Q: The target is an antibiotic biosynthesis monooxygenase: MQVSEKCRGFTQLIEFQINPQQQDALVAALSTQSERLAEGHDGFLSASVQVSEDGRRVLNYLQWQSRADGEAAFKFFEQRGEDFWTLIRAHQATVVTFGSFQVLQSFERSHDNALHCRLNG

The starting design is an antibody Fv, numbered sequentially along each chain: VH: EVQLVQSGAEVKKPGESLKISCKGSGYTFTKYWIGWVRQMPGKGLEWMGMIDPENSNTYYSEKFKVQVTISADKSISTAYLQWSSLKASDTAMYYCARDSGPKSFAFDYWGQGTLVTVSS VL: DIVMTQTPLSLSVTPGQPASISCRSSQSFEMEFLLRFLHWYLQKPGQSPQLLIYEVSKRFSGVPDRFSGSGSGTDFTLKISRVEAEDVGVYYCMQAMFGRSTFGQGTKVEIK

The two are predicted to dock like this:
Amino acid sequence: MQVSEKCRGFTQLIEFQINPQQQDALVAALSTQSERLAEGHDGFLSASVQVSEDGRRVLNYLQWQSRADGEAAFKFFEQRGEDFWTLIRAHQATVVTFGSFQVLQSFERSHDNALHCRLNG
Amino acid sequence: EVQLVQSGAEVKKPGESLKISCKGSGYTFTKYWIGWVRQMPGKGLEWMGMIDPENSNTYYSEKFKVQVTISADKSISTAYLQWSSLKASDTAMYYCARDSGPKSFAFDYWGQGTLVTVSS
Amino acid sequence: DIVMTQTPLSLSVTPGQPASISCRSSQSFEMEFLLRFLHWYLQKPGQSPQLLIYEVSKRFSGVPDRFSGSGSGTDFTLKISRVEAEDVGVYYCMQAMFGRSTFGQGTKVEIK
Repeated sequence: MQVSEKCRGFTQLIEFQINPQQQDALVAALSTQSERLAEGHDGFLSASVQVSEDGRRVLNYLQWQSRADGEAAFKFFEQRGEDFWTLIRAHQATVVTFGSFQVLQSFERSHDNALHCRLNG
Repeated sequence: EVQLVQSGAEVKKPGESLKISCKGSGYTFTKYWIGWVRQMPGKGLEWMGMIDPENSNTYYSEKFKVQVTISADKSISTAYLQWSSLKASDTAMYYCARDSGPKSFAFDYWGQGTLVTVSS
Repeated sequence: DIVMTQTPLSLSVTPGQPASISCRSSQSFEMEFLLRFLHWYLQKPGQSPQLLIYEVSKRFSGVPDRFSGSGSGTDFTLKISRVEAEDVGVYYCMQAMFGRSTFGQGTKVEIK
């Protein structure tokens, strides 16, 4: 097992309830935001946009090096008129969960089938 | 100078329809949202929903989404709250309010209220 | 829906004394940018509500500096440093952070 001395980061979990006919547009918007973050925000680590198996919920799972990085990213979209509130109104979404987490430990399978502790980076 | 002027008090019977209005002036109507707030006699404020007059997108409180219809006519700077079939429990004061803008979504200017009385 | 719980529901204050009203949200304001969606309103007897404090701590135009707001997370406070007769009314907190706003139950402030 390859485990770094400390595995830290900041995770943000946002879950939306949405009408099925708005789902594709919301997923596209979230994916576009994630691409912009990957290009322009050094503290952005990853995003996973997921749909519940019944198709009624969308999960936006975001990982950052720190809370400050996540805060800066939301402020960035606010200044462009693409803030969180505008997004949920444009797609008539309802937020079910908005949670923030300190990452204590994470593991992922590598190419060699070993588990790795993923740190900020 | 920003004003929201609501239509006058209404006395109705159960089962009747009703549409009350809120006319905005002193600002660019389509650049702000309009919200509706109910206050039952002797009770607190309840957020009912809101509308973006530019595109007529609406958002409702779960409590009110099947009870009322919110609409707007941007050509005359007016928002509406409508019931298809009033109940005695709809007796209340109804306020419209302007959203201060996307920065905060505070209700910065309020109409004078429309008292709706539904009695048999 | 997000529930906003105010305490106390009624407050009787001697003129010139301070008053403090608490508002607790069932959903934490998880990020600093969400704090701009917490507001306070005052409804004086026989009047429409009026905006008092917006974005937790900012006084609306014409609001005296004896009113102040603070808070973060789930807990927010409105303070009146010296209550005057004109401050009588019902105070409401409101959250607007996720596209559907909710008011607290209101706190009635009276002079004793």

How does it sit on the target?

A: VL Met31, Phe33 and Phe98 lie against an aromatic-rich surface that includes target Phe10, Phe74, Phe84 and Phe98. VH Trp33 and Tyr59 rest against target Arg89, and VH Phe105 against target Trp85. All structures and binding outcomes here are computed predictions, not measurements.

Q: Is VH Tyr59Trp likely to hurt the interaction?

A: No, predicted binding stays about the same. Either ring leans on target Arg89, so the larger one seems to add nothing. The baseline keeps tyrosine.

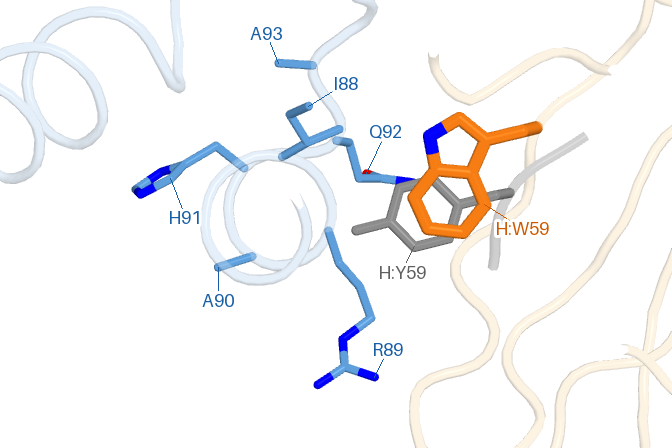
VH Tyr59Trp near target Arg89 and Gln92, with the old side chain gray, the new one orange and target residues blue. The close-ups each come from a single predicted structure, whose polar contacts are dashed; the text follows the consensus of the predictions, so the two can differ.

Q: What outcome would you anticipate for VH Phe105Asp?

A: A predicted improvement, which becomes the baseline. This CDR-H3 position trades its contact with target Trp85 for a salt bridge to target Arg89. Pairing those charges plausibly explains the gain, though contacts also shift elsewhere.

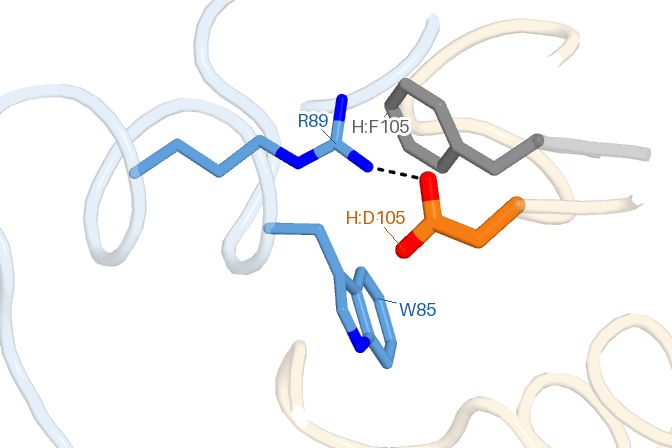
VH Phe105Asp beside target Trp85 and Arg89.

Q: How does VL Phe33Gly rank against the baseline?

A: The baseline is predicted to bind far more strongly. The phenylalanine touches target Phe74, Trp85 and Phe98. Glycine removes that ring and may loosen CDR-L1, and the variant has no reliable placement on the target.

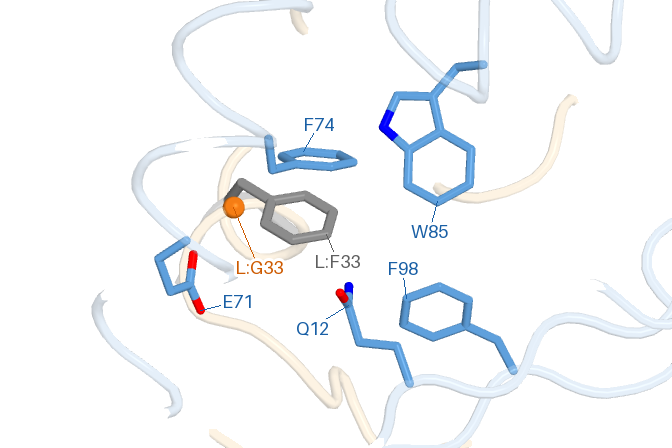
VL Phe33Gly with target Phe74, Trp85 and Phe98.

Q: What verdict would you give VL Met31His + Phe33Tyr?

A: Very unfavourable in the prediction, so neither change stays. The original side chains meet target Phe10, Phe74, Trp85 and Phe98, while the variant finds no convincing fit. Added polarity may suit those rings poorly, but this round cannot separate the changes.

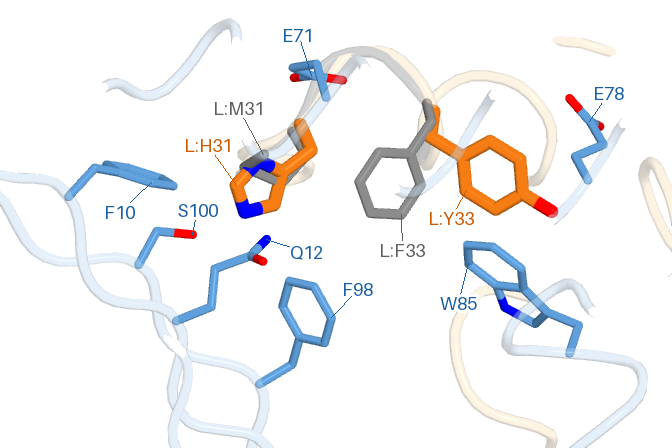
VL Met31His + Phe33Tyr overlaid on the earlier design's pose, near target Phe10, Trp85 and Phe98.

Q: What's the likely effect of VL Phe33Leu?

A: A loss in predicted binding, so phenylalanine stays. Leucine keeps target Phe74 but loses target Trp85, Phe98 and the backbone hydrogen bond to target Glu71. Being hydrophobic is apparently not enough here.

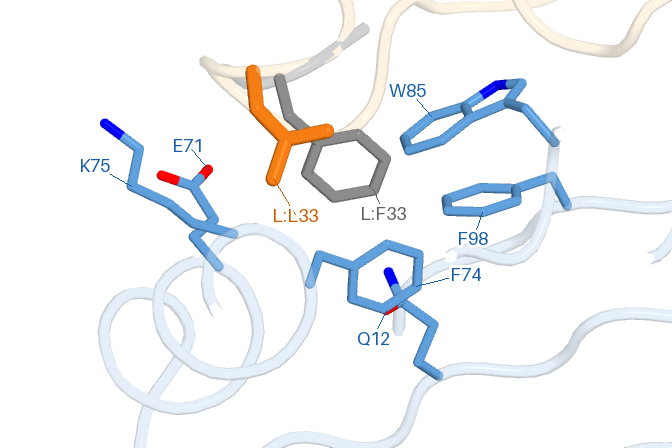
VL Phe33Leu among target Glu71, Phe74, Trp85 and Phe98.

Q: Is VL Met31Lys a neutral change?

A: No, it is predicted to be highly detrimental and is dropped. Methionine nestles among target Phe10, Gly70, Glu71 and Phe98, whereas lysine leaves the binding arrangement uncertain. Burying a charge beside those rings is probably costly, even with a glutamate nearby.

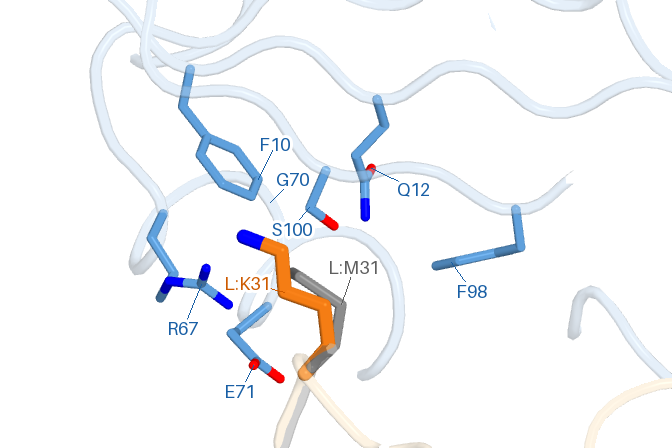
VL Met31Lys overlaid on the earlier design's pose, near target Phe10, Glu71 and Phe98.

Q: Would VH Thr58Ile weaken the interaction?

A: No, it is predicted to help, and it joins the baseline. Both side chains only graze target Gln92, so direct contacts don't explain the gain. Elsewhere, VH Tyr59 picks up target Trp85 and VH Pro102 meets target Thr86 and Arg89, while some CDR-L1 contacts lapse.

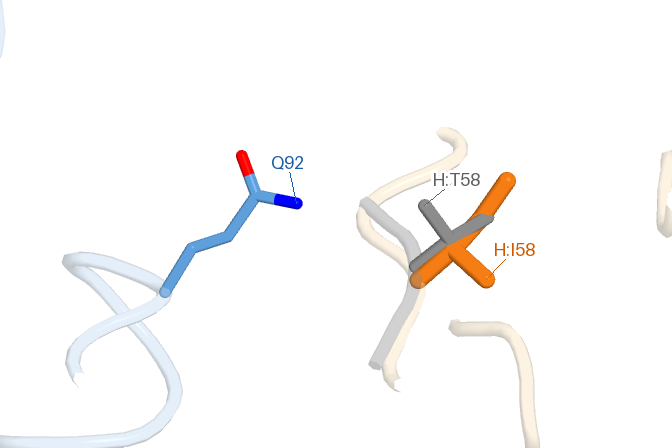
VH Thr58Ile beside target Gln92.

Q: What would you expect from VH Asp105Leu + VL Met31Phe?

A: A decline in modelled binding, so the baseline holds. Leucine still touches target Trp85 and Arg89 but gives up aspartate's hydrogen bond and salt bridge to them. Phenylalanine keeps methionine's partners and adds target Arg67. The lost polar bonds are a plausible cause, though either change could contribute.

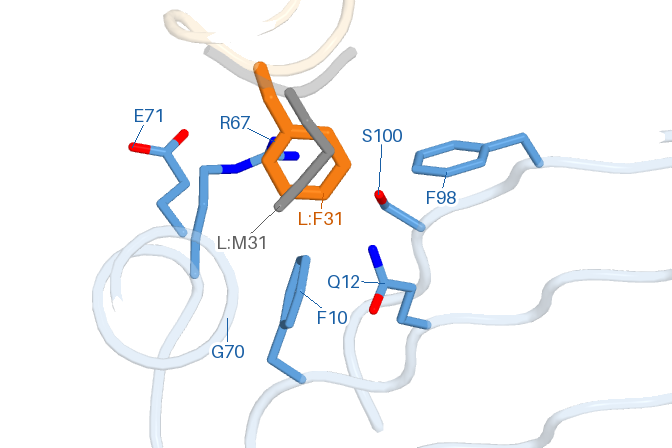
VL Met31Phe among target Phe10, Gln12, Arg67 and Phe98.

Q: Which binds more strongly, VL Phe98Arg or the baseline?

A: The baseline, by a wide predicted margin. This CDR-L3 phenylalanine sits against target Phe84, Trp85, Val95 and the target's own Phe98. With arginine, no dependable pose emerges, probably because the patch is too hydrophobic for a charge.

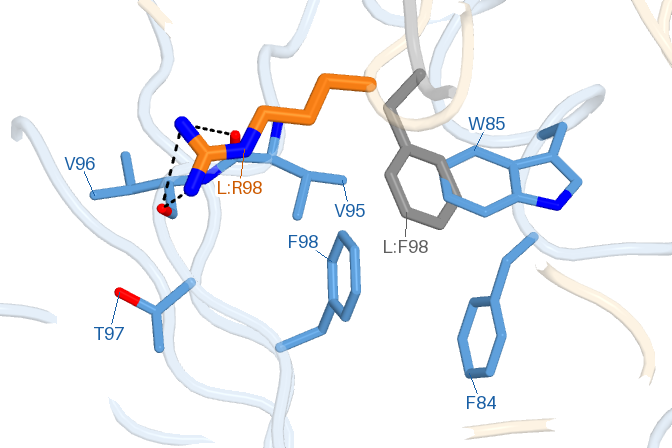
VL Phe98Arg with target Phe84, Trp85, Val95 and Phe98.

Q: What's your verdict on VL Met31Tyr?

A: Unfavourable; predicted binding falls steeply, and methionine stays. Tyrosine retains target Gln12, Glu71 and Phe98 but loses target Phe10, and VL Glu32 loses its backbone hydrogen bond to target Glu71. A rigid ring with a polar tip may fit poorly here.

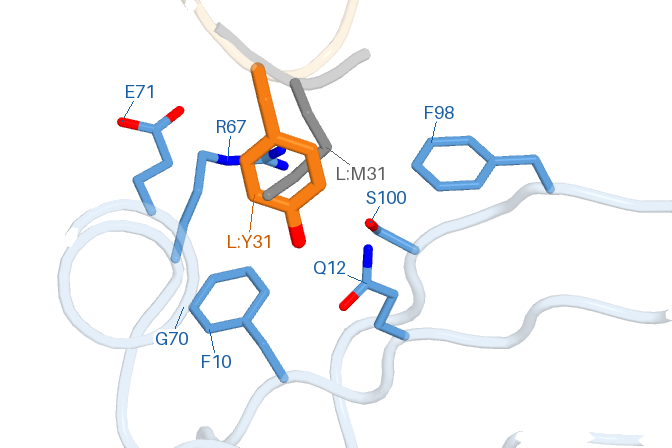
VL Met31Tyr among target Phe10, Gln12, Glu71 and Phe98.

Q: What effect is VL Phe98Pro + Arg100Asn likely to have?

A: A large predicted gain, making this the baseline. Proline gives up target Phe84 and Phe98, keeps target Trp85 and Val95, and adds target Ile88 and Arg89. Its backbone also hydrogen-bonds to that of target Val95. Asparagine bonds to the same residue's backbone, replacing arginine's contact with target Thr94. The loop seems to fit this strand better, but neither change can take sole credit.

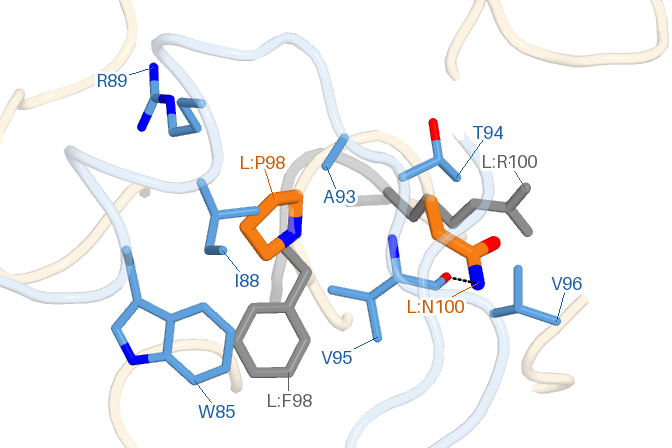
VL Phe98Pro + Arg100Asn beside target Trp85, Ile88, Thr94 and Val95.

Q: Is VL Arg36Thr + Gly99Tyr neutral for binding?

A: No, it is computed to be far worse and is not kept. Threonine forfeits arginine's salt bridges to target Glu78 and Asp83 and its contact with target Trp85. Where glycine only brushes target Thr94, tyrosine hydrogen-bonds to target Arg89, while CDR-H2 loses contacts with target Arg89, Ala90 and Gln92. Crowding may contribute, but the changes aren't separated.

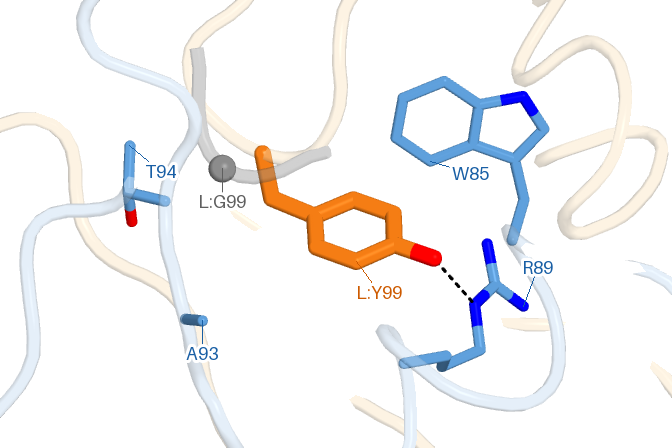
VL Gly99Tyr near target Trp85, Arg89, Ala93 and Thr94.

Q: Is VL Phe33Gln likely to hurt?

A: No, modelled binding is about level, and the baseline keeps phenylalanine. Glutamine still touches target Phe74 and replaces the ring's packing against target Trp85 with a hydrogen bond. Given the glycine and leucine rounds, reaching both rings may matter more than being aromatic.

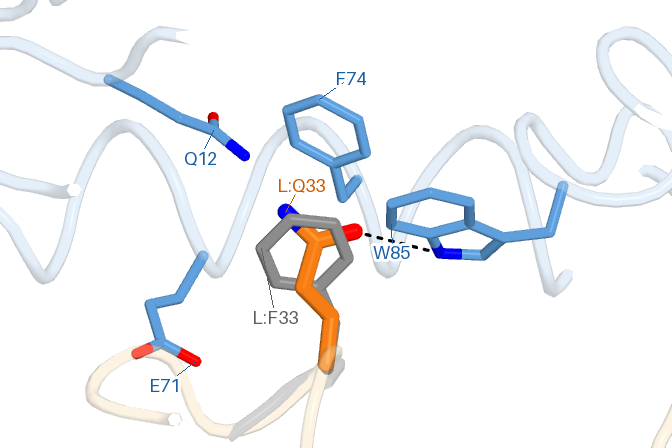
VL Phe33Gln with target Gln12, Glu71, Phe74 and Trp85.

Q: What do you anticipate from VL Phe33Asn + Gly99Ser?

A: A large predicted decline, so both are dropped. Asparagine keeps target Phe74 and the backbone bond to target Glu71 but misses target Trp85. Serine makes only glancing contacts, and neighbouring VL Pro98 loses target Ile88. Short reach, the loss of glycine's backbone freedom, or both could be responsible.

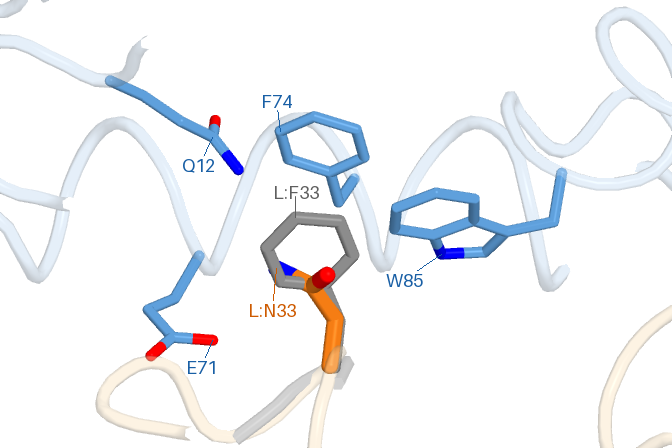
VL Phe33Asn with target Gln12, Glu71, Phe74 and Trp85.

Q: How does VL Arg36Leu compare with the baseline?

A: They look equivalent in the prediction, so arginine stays. Leucine loses the salt bridges to target Glu78 and Asp83 and only skims target Trp85, suggesting those bridges are dispensable. That casts suspicion on the tyrosine in VL Arg36Thr + Gly99Tyr, although threonine need not behave like leucine.

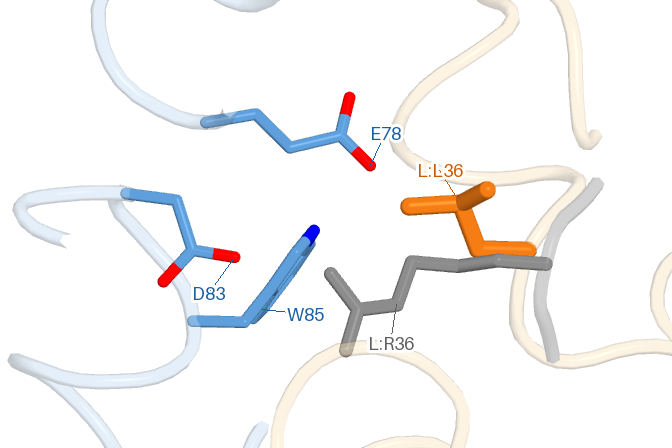
VL Arg36Leu near target Glu78, Asp83 and Trp85.

Q: Which design ranks highest overall?

A: The one carrying VH Thr58Ile + Phe105Asp and VL Phe98Pro + Arg100Asn, predicted to bind far better than the start: VH: EVQLVQSGAEVKKPGESLKISCKGSGYTFTKYWIGWVRQMPGKGLEWMGMIDPENSNIYYSEKFKVQVTISADKSISTAYLQWSSLKASDTAMYYCARDSGPKSDAFDYWGQGTLVTVSS VL: DIVMTQTPLSLSVTPGQPASISCRSSQSFEMEFLLRFLHWYLQKPGQSPQLLIYEVSKRFSGVPDRFSGSGSGTDFTLKISRVEAEDVGVYYCMQAMPGNSTFGQGTKVEIK

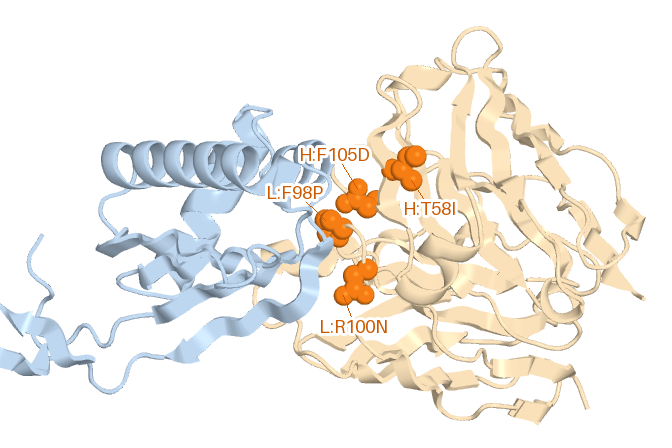
The final complex, with the target pale blue, the binder pale orange and side chains that differ from the start as orange spheres.

Q: What does this target want from a binder?

A: The predictions favor covering its aromatic surface with a flexible, nonpolar methionine at VL 31 and a side chain at VL 33 that reaches target Phe74 and Trp85, as phenylalanine or glutamine does. They favor VL Pro98 and Asn100 together against the backbone of target Val95, and aspartate at VH 105 facing target Arg89. Tyrosine or tryptophan serves at VH 59, and isoleucine is preferred at VH 58 for unclear reasons.

They disfavor lysine or tyrosine at VL 31, glycine or leucine at VL 33, and arginine at VL 98. Keeping VL Gly99 looks prudent, though only paired changes support that, while the charge at VL 36 appears optional.